# Mutating a nanobody against Fe2+ transport system protein A

The site on this Fe2+ transport system protein A, from an unclassified Rhodospirillaceae bacterium, poses a mixed chemical problem. A largely nonpolar helix face, with a few polar groups, lies beside an exposed strand edge. A binder has to cover the greasy surface while satisfying the hydrogen-bonding groups that it buries.

Target: MQNSQMEALTLADLGPGQSGCVVKVADDALGHNLAAMGLVRGATVSLNRTAPMGNPRIYAIKGYQLSLRNEDARKVLLRLS

Starting nanobody: QVQLVESGGGPVEAGGSLRLSCAASGRTADRHAYAWFRQAPGKEREFLSVLIPKFGIISIADSVKGRFTMSRDPAKITVYLQMNGLKPEDTAVYYCAATSREYPRYLFDEDGYGDWGQGTQVTVSS

Co-folded model of the target and the binder:
Amino acid sequence: MQNSQMEALTLADLGPGQSGCVVKVADDALGHNLAAMGLVRGATVSLNRTAPMGNPRIYAIKGYQLSLRNEDARKVLLRLS
Amino acid sequence: QVQLVESGGGPVEAGGSLRLSCAASGRTADRHAYAWFRQAPGKEREFLSVLIPKFGIISIADSVKGRFTMSRDPAKITVYLQMNGLKPEDTAVYYCAATSREYPRYLFDEDGYGDWGQGTQVTVSS
Repeated sequence: MQNSQMEALTLADLGPGQSGCVVKVADDALGHNLAAMGLVRGATVSLNRTAPMGNPRIYAIKGYQLSLRNEDARKVLLRLS
Repeated sequence: QVQLVESGGGPVEAGGSLRLSCAASGRTADRHAYAWFRQAPGKEREFLSVLIPKFGIISIADSVKGRFTMSRDPAKITVYLQMNGLKPEDTAVYYCAATSREYPRYLFDEDGYGDWGQGTQVTVSS
């Protein structure tokens, strides 16, 4: 498989309690708003272990909880922490 | 540029609930992010929650997670703060705020917001 999920993950690919480091967020209106909420390159983000919901899902950023729809979360590139 | 009107504050007993409302109006009200802050006497304004209506994105401060939830009316630009399990420490003036348009620098700080409501007092008695 040329398109390995282990090398180019999105925020929507996190499992409960997993953490990732933001690699890239799109340079559009959504991405600018996510950056204003702390989703910037280098930020650590995890999926809330206690809320394994389908859509939207709740993510933890230091100090805050962030609710994102899966379609929007797929636009945030991560690497696993 | 965005007019904000808060309502729903008042006295409440500890353990009780309140729902605050913020009605937003203005030509581009649908393009702003909306936040709730509070200010207790002698303290700085504290960020509580932000909602971006265009994308349905909501964030809430860890200090009130599990007790406070933010939502919106899908038919109009009205945002809500549902406050449950209220404590005397929640006594404060609660403010609704709206961002300036385009590329807000940081949404968790009052400096990211250009328009503010008048505030509504919440008083939690023990």

All structures and binding outcomes here were computed, with each verdict resting on a model's assessment of the predicted interface rather than on measurement. Residues are numbered sequentially along each chain, without an antibody numbering scheme.

In the starting model, the binder's CDR2 and CDR3 loops surrounded target M37 on the helix. Binder I58, I60 and D62 made backbone hydrogen bonds to target S67, Q65 and G63, along the strand and its adjoining loop. Each trial was compared with the reference, the best design up to that point.

## Trial 1: F55->Y

Binder F55, in CDR2, rested against target A29 and L30. With tyrosine there, the design was predicted to bind worse. The ring kept both contacts, but framework residues I60, A61 and D62 lost some of theirs with target Q65 and Y64. The hydroxyl may have suited this nonpolar patch poorly, though the distant losses had no obvious cause.

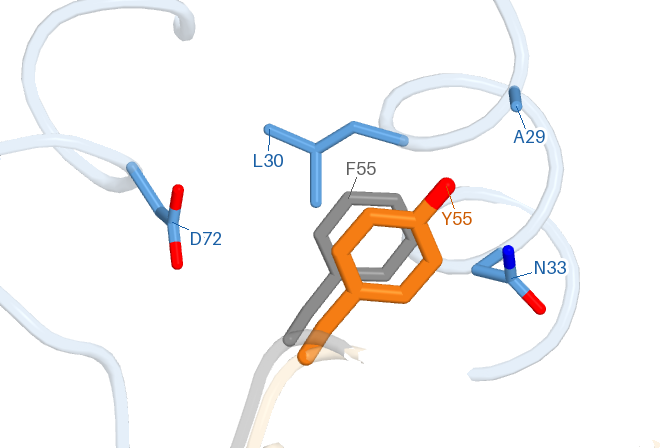
F55->Y near target A29 and L30, with the old side chain gray, the new one orange and target residues blue. Throughout, dashed lines are the polar contacts of just the one model drawn; the text goes by what most predictions agree on, which may be fewer bonds.

## Trial 2: I57->W

Tryptophan replaced CDR2's I57, which lay against target M37 and L68. Predicted binding became far worse, and the model could not place the binder reliably. The indole was probably too bulky for the space between helix and strand.

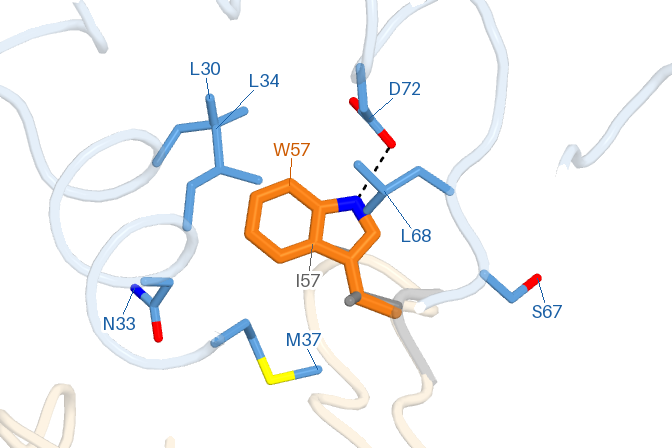
I57->W with target M37 and L68.

## Trial 3: F108->G

In CDR3, F108 touched both target M37 and Y64. The glycine variant was predicted to bind far worse and had no dependable pose. Removing the ring likely left a hydrophobic gap and loosened the loop.

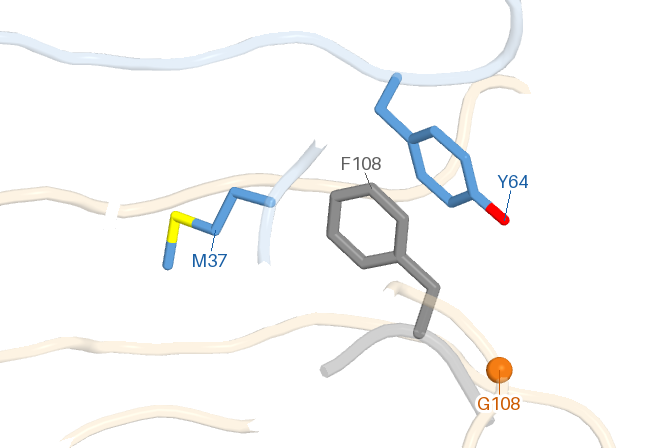
F108->G overlaid on the reference pose, with target M37 and Y64.

## Trial 4: V50->I + F108->Y

This pair enlarged two binder residues that touched target M37: V50 in CDR2 and F108, which also met target Y64. The result was predicted to bind much worse, with an uncertain pose. Crowding around the methionine was plausible, but neither mutation could be singled out.

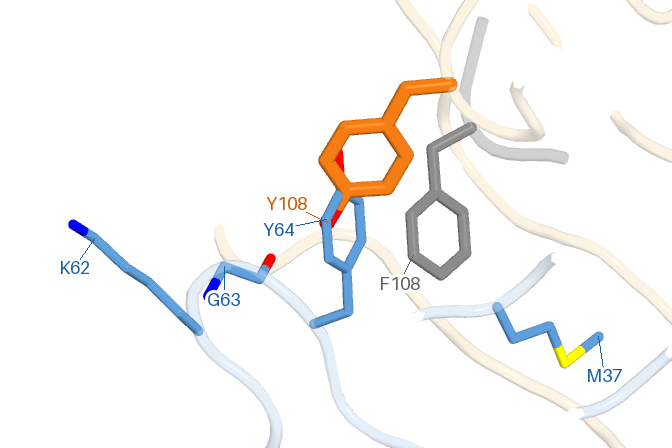
F108->Y overlaid on the reference pose, with target M37 and Y64.

## Trial 5: I52->V + L107->F

CDR2's I52 contacted target N33 and M37. CDR3's L107 lay on target A36 and M37 and made a backbone hydrogen bond to A36. Together, the mutations were predicted to bind better and became the reference.

V52 only grazed its former partners, while F107 kept the leucine's contacts and reached target N33. Binder H32 and F55 also engaged N33, although binder S59 left M37. The smaller valine may have made room for a ring that covered more of the helix, but their contributions were not separated.

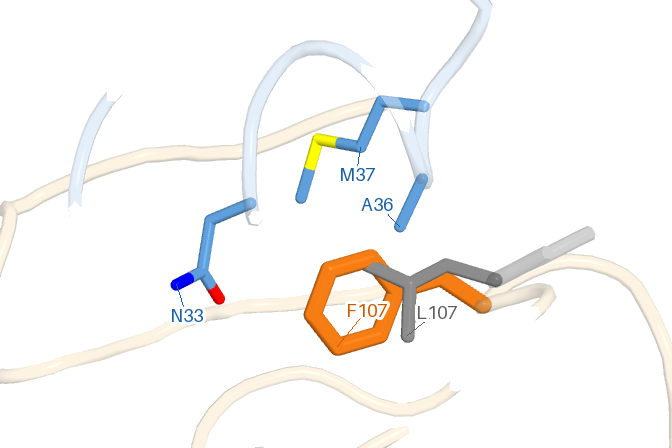
L107->F with target N33, A36 and M37.

## Trial 6: Y103->H + R105->M

Within CDR3, Y103 leaned on target H32 and N33, whereas R105 only brushed target A36. The double mutant was predicted to bind far worse, and no credible complex emerged. A smaller ring at 103 might have covered less of the helix, though losing the arginine could also have mattered.

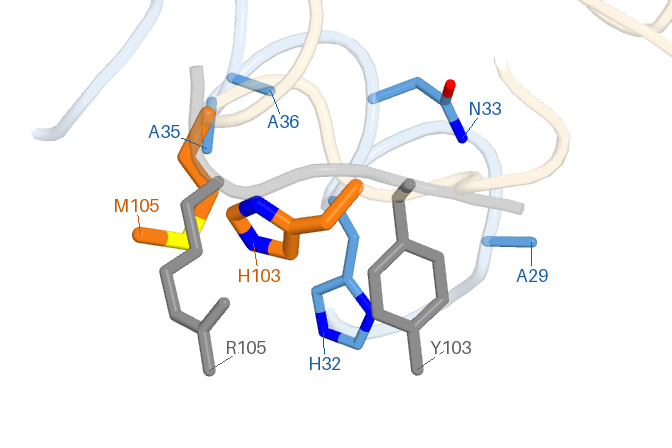
Y103->H + R105->M overlaid on the reference pose, with target H32, N33 and A36.

## Trial 7: E102->Y

CDR3's E102 had used its backbone to hydrogen-bond to target N33. Tyrosine left predicted binding about the same, so it was not kept. Y102 both touched and hydrogen-bonded to N33, binder Y106 reached target A36 and G38, and binder S59 regained target M37. However, binder H32 lost its bond to N33 and binder F108 lost M37. Gains and losses apparently cancelled.

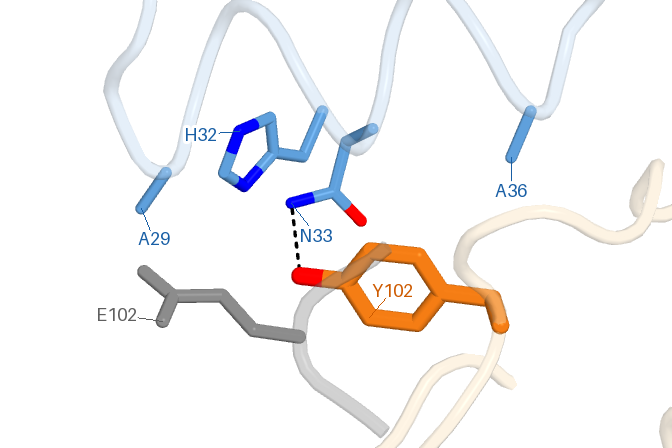
E102->Y near target N33, with the old binder overlaid on the new pose.

## Trial 8: F55->E

Glutamate replaced binder F55, which now touched target A29, L30 and N33. This variant was predicted to bind far worse and could not be positioned with confidence. It likely suffered from putting a charge against nonpolar side chains, near the acidic target D72.

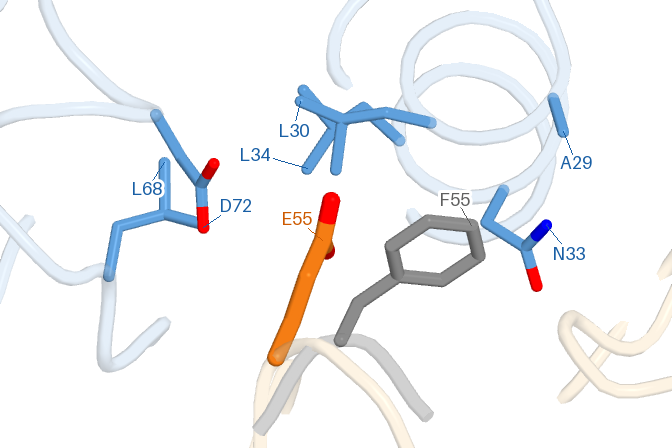
F55->E overlaid on the reference pose, with target A29, L30, N33 and D72.

## Trial 9: Y106->W + F107->T

In CDR3, Y106 skimmed target A36, while F107 covered target N33, A36 and M37. Changing both gave a design predicted to bind much worse.

W106 reached target G38. T107 kept the backbone bond to A36 and added a second bond to that residue's backbone, but lost the ring's packing. Binder H32 also lost target N33, and binder Y103 lost target H32. The extra hydrogen bond seemed a poor exchange for nonpolar coverage, although the tryptophan may have contributed.

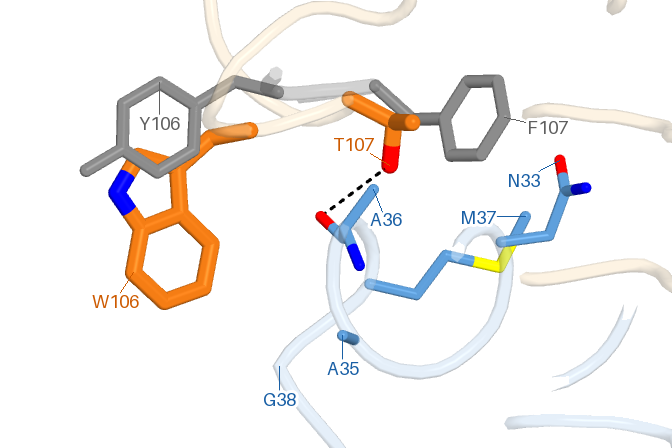
Y106->W + F107->T with target N33, A36, M37 and G38.

## Trial 10: F108->Y

This mutation added a hydroxyl to the binder ring lying against target M37 and Y64. The design was predicted to bind better and took over as the reference.

Y108 kept both contacts and hydrogen-bonded to the backbone of M37. That bond probably outweighed the loss of binder H32's bond to target N33 and of side-chain contacts between binder I60 and D62 and target Q65. The same tyrosine had appeared in trial 4, so that result likely reflected V50->I or the earlier residues at 52 and 107.

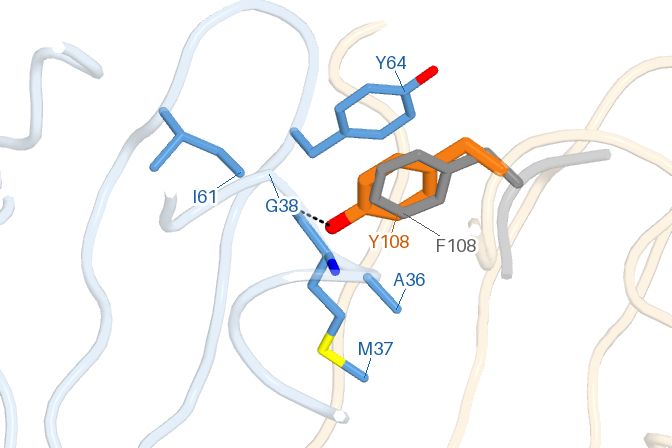
F108->Y with target M37 and Y64.

## Trial 11: F55->Y

Tyrosine was tried again at binder F55, still against target A29, L30 and N33. This time the design was predicted to bind far worse, with no reliable pose. Both backgrounds thus disfavored the hydroxyl, perhaps because burying it was costly. The contacts did not explain the larger penalty.

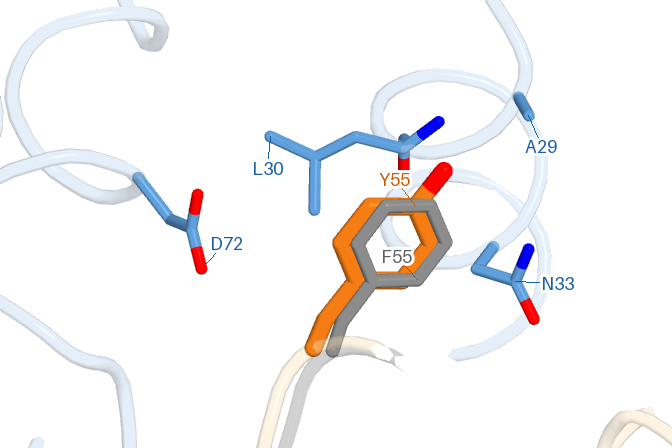
F55->Y overlaid on the reference pose, with target A29, L30 and N33.

## Trial 12: Y108->D

Binder Y108, which touched target M37 and Y64 and bonded to the M37 backbone, became aspartate. Predicted binding was far worse, and the pose was unresolved. A short, charged side chain presumably could neither replace the ring nor donate the hydroxyl's hydrogen bond.

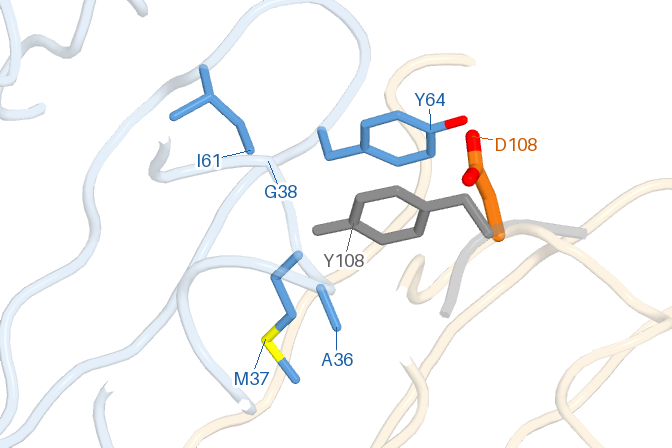
Y108->D overlaid on the reference pose, with target M37 and Y64.

## Trial 13: F107->I

Isoleucine replaced the binder ring spanning target N33, A36 and M37. The variant was predicted to bind much worse and lacked a trustworthy pose. Leucine had supported a complex in the starting design, so branching close to the backbone, as well as reduced reach, may have been the problem.

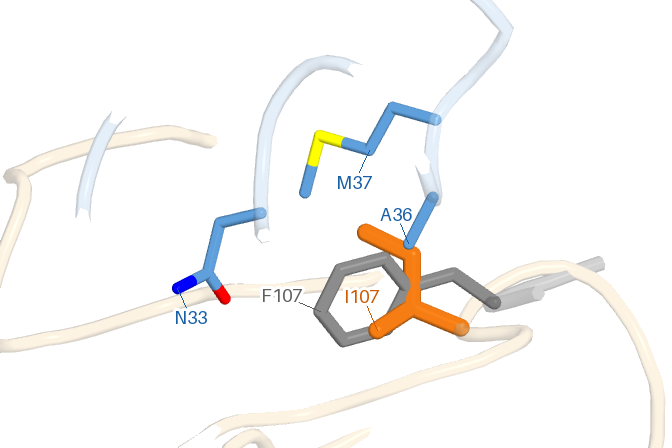
F107->I overlaid on the reference pose, with target N33, A36 and M37.

## Trial 14: F107->E

The same binder phenylalanine, over target N33, A36 and M37, became glutamate. The model predicted far worse binding and settled on no arrangement. A carboxylate was probably costly to bury against alanine and methionine.

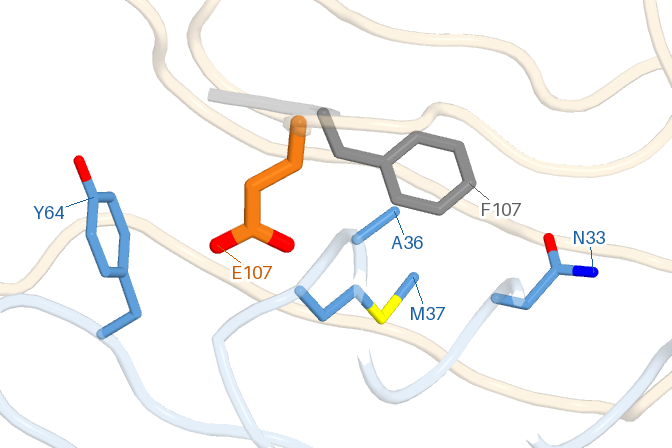
F107->E overlaid on the reference pose, with target N33, A36 and M37.

## Trial 15: Y108->I

Here isoleucine replaced binder Y108, the ring against target M37 and Y64. It was predicted to bind far worse, leaving the pose in doubt. Hydrophobicity alone seemed insufficient, since isoleucine offered neither a flat aromatic face nor a hydroxyl.

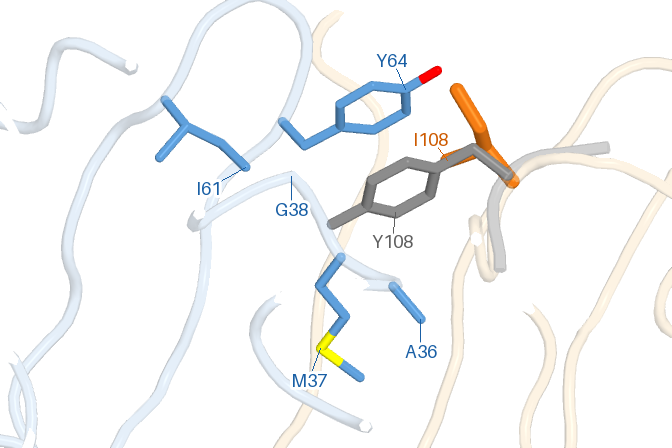
Y108->I overlaid on the reference pose, with target M37 and Y64.

## Trial 16: I58->L + Y106->M

CDR2's I58 made a backbone bond to target S67, and CDR3's Y106 lightly touched target A36 and Y64. The pair was predicted to bind far worse. L58 kept its bond and M106 still grazed A36, so the contacts explained little. Leucine's weaker preference for strands, or the loss of a ring supporting CDR3, might have been responsible.

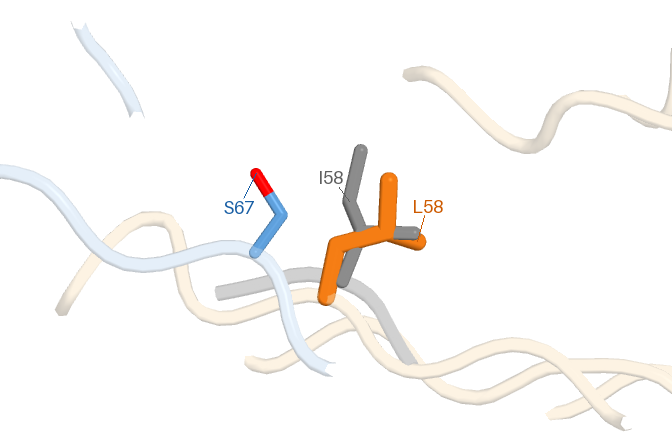
I58->L with target S67.

## Trial 17: F107->Y

Binder F107, lying across target N33, A36 and M37, gained a hydroxyl. The tyrosine variant was predicted to bind better and became the reference. Y107 retained all the packing and the backbone bond to A36, and added a hydrogen bond to N33. Binder I60 and D62 also recovered their side-chain contacts with target Q65. The likely benefit was a ring that still covered the helix while pairing with its polar asparagine.

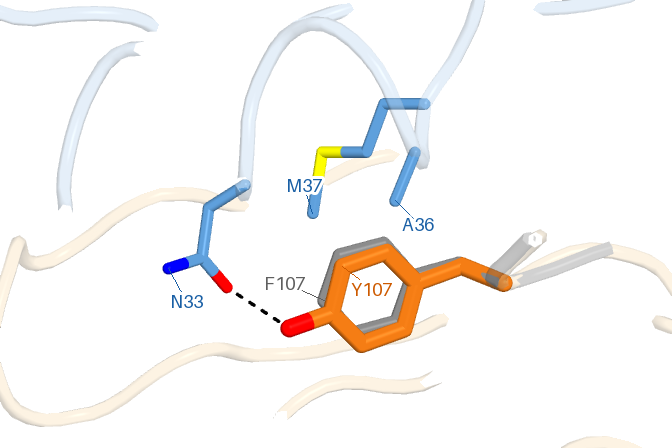
F107->Y with target N33, A36 and M37.

## The resulting design

The best design carried I52->V + L107->Y + F108->Y. It had a confidently modelled interface and was predicted to bind far better than the start.

Final nanobody: QVQLVESGGGPVEAGGSLRLSCAASGRTADRHAYAWFRQAPGKEREFLSVLVPKFGIISIADSVKGRFTMSRDPAKITVYLQMNGLKPEDTAVYYCAATSREYPRYYYDEDGYGDWGQGTQVTVSS

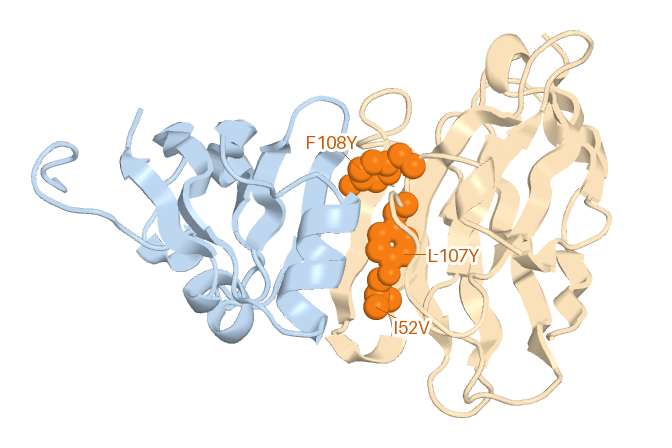
The final complex, with the target pale blue, the binder pale orange and side chains that differ from the start as orange spheres.

## What this target wants

The predictions favored aromatic rings around target M37, with hydroxyls where a partner was available. Tyrosine did best at binder 107, bonding to target N33, and at 108, bonding to the M37 backbone while touching target Y64. Binder 55 favored plain phenylalanine against target A29 and L30, and 57 favored isoleucine over tryptophan. Valine at 52 was supported only alongside a ring at 107.

The modelled interface also retained binder Y103 on target H32 and N33, binder F47 and A61 on target Y64, and the backbone pairing from binder 58 to 62.

The predictions argued against acidic residues at binder 55, 107 and 108, a hydroxyl at 55, extra bulk at 57, and small or beta-branched replacements for the rings at 107 and 108. Mutations at 50, 58, 103, 105 and 106 fared poorly but were tried only in pairs, so their individual preferences remained open.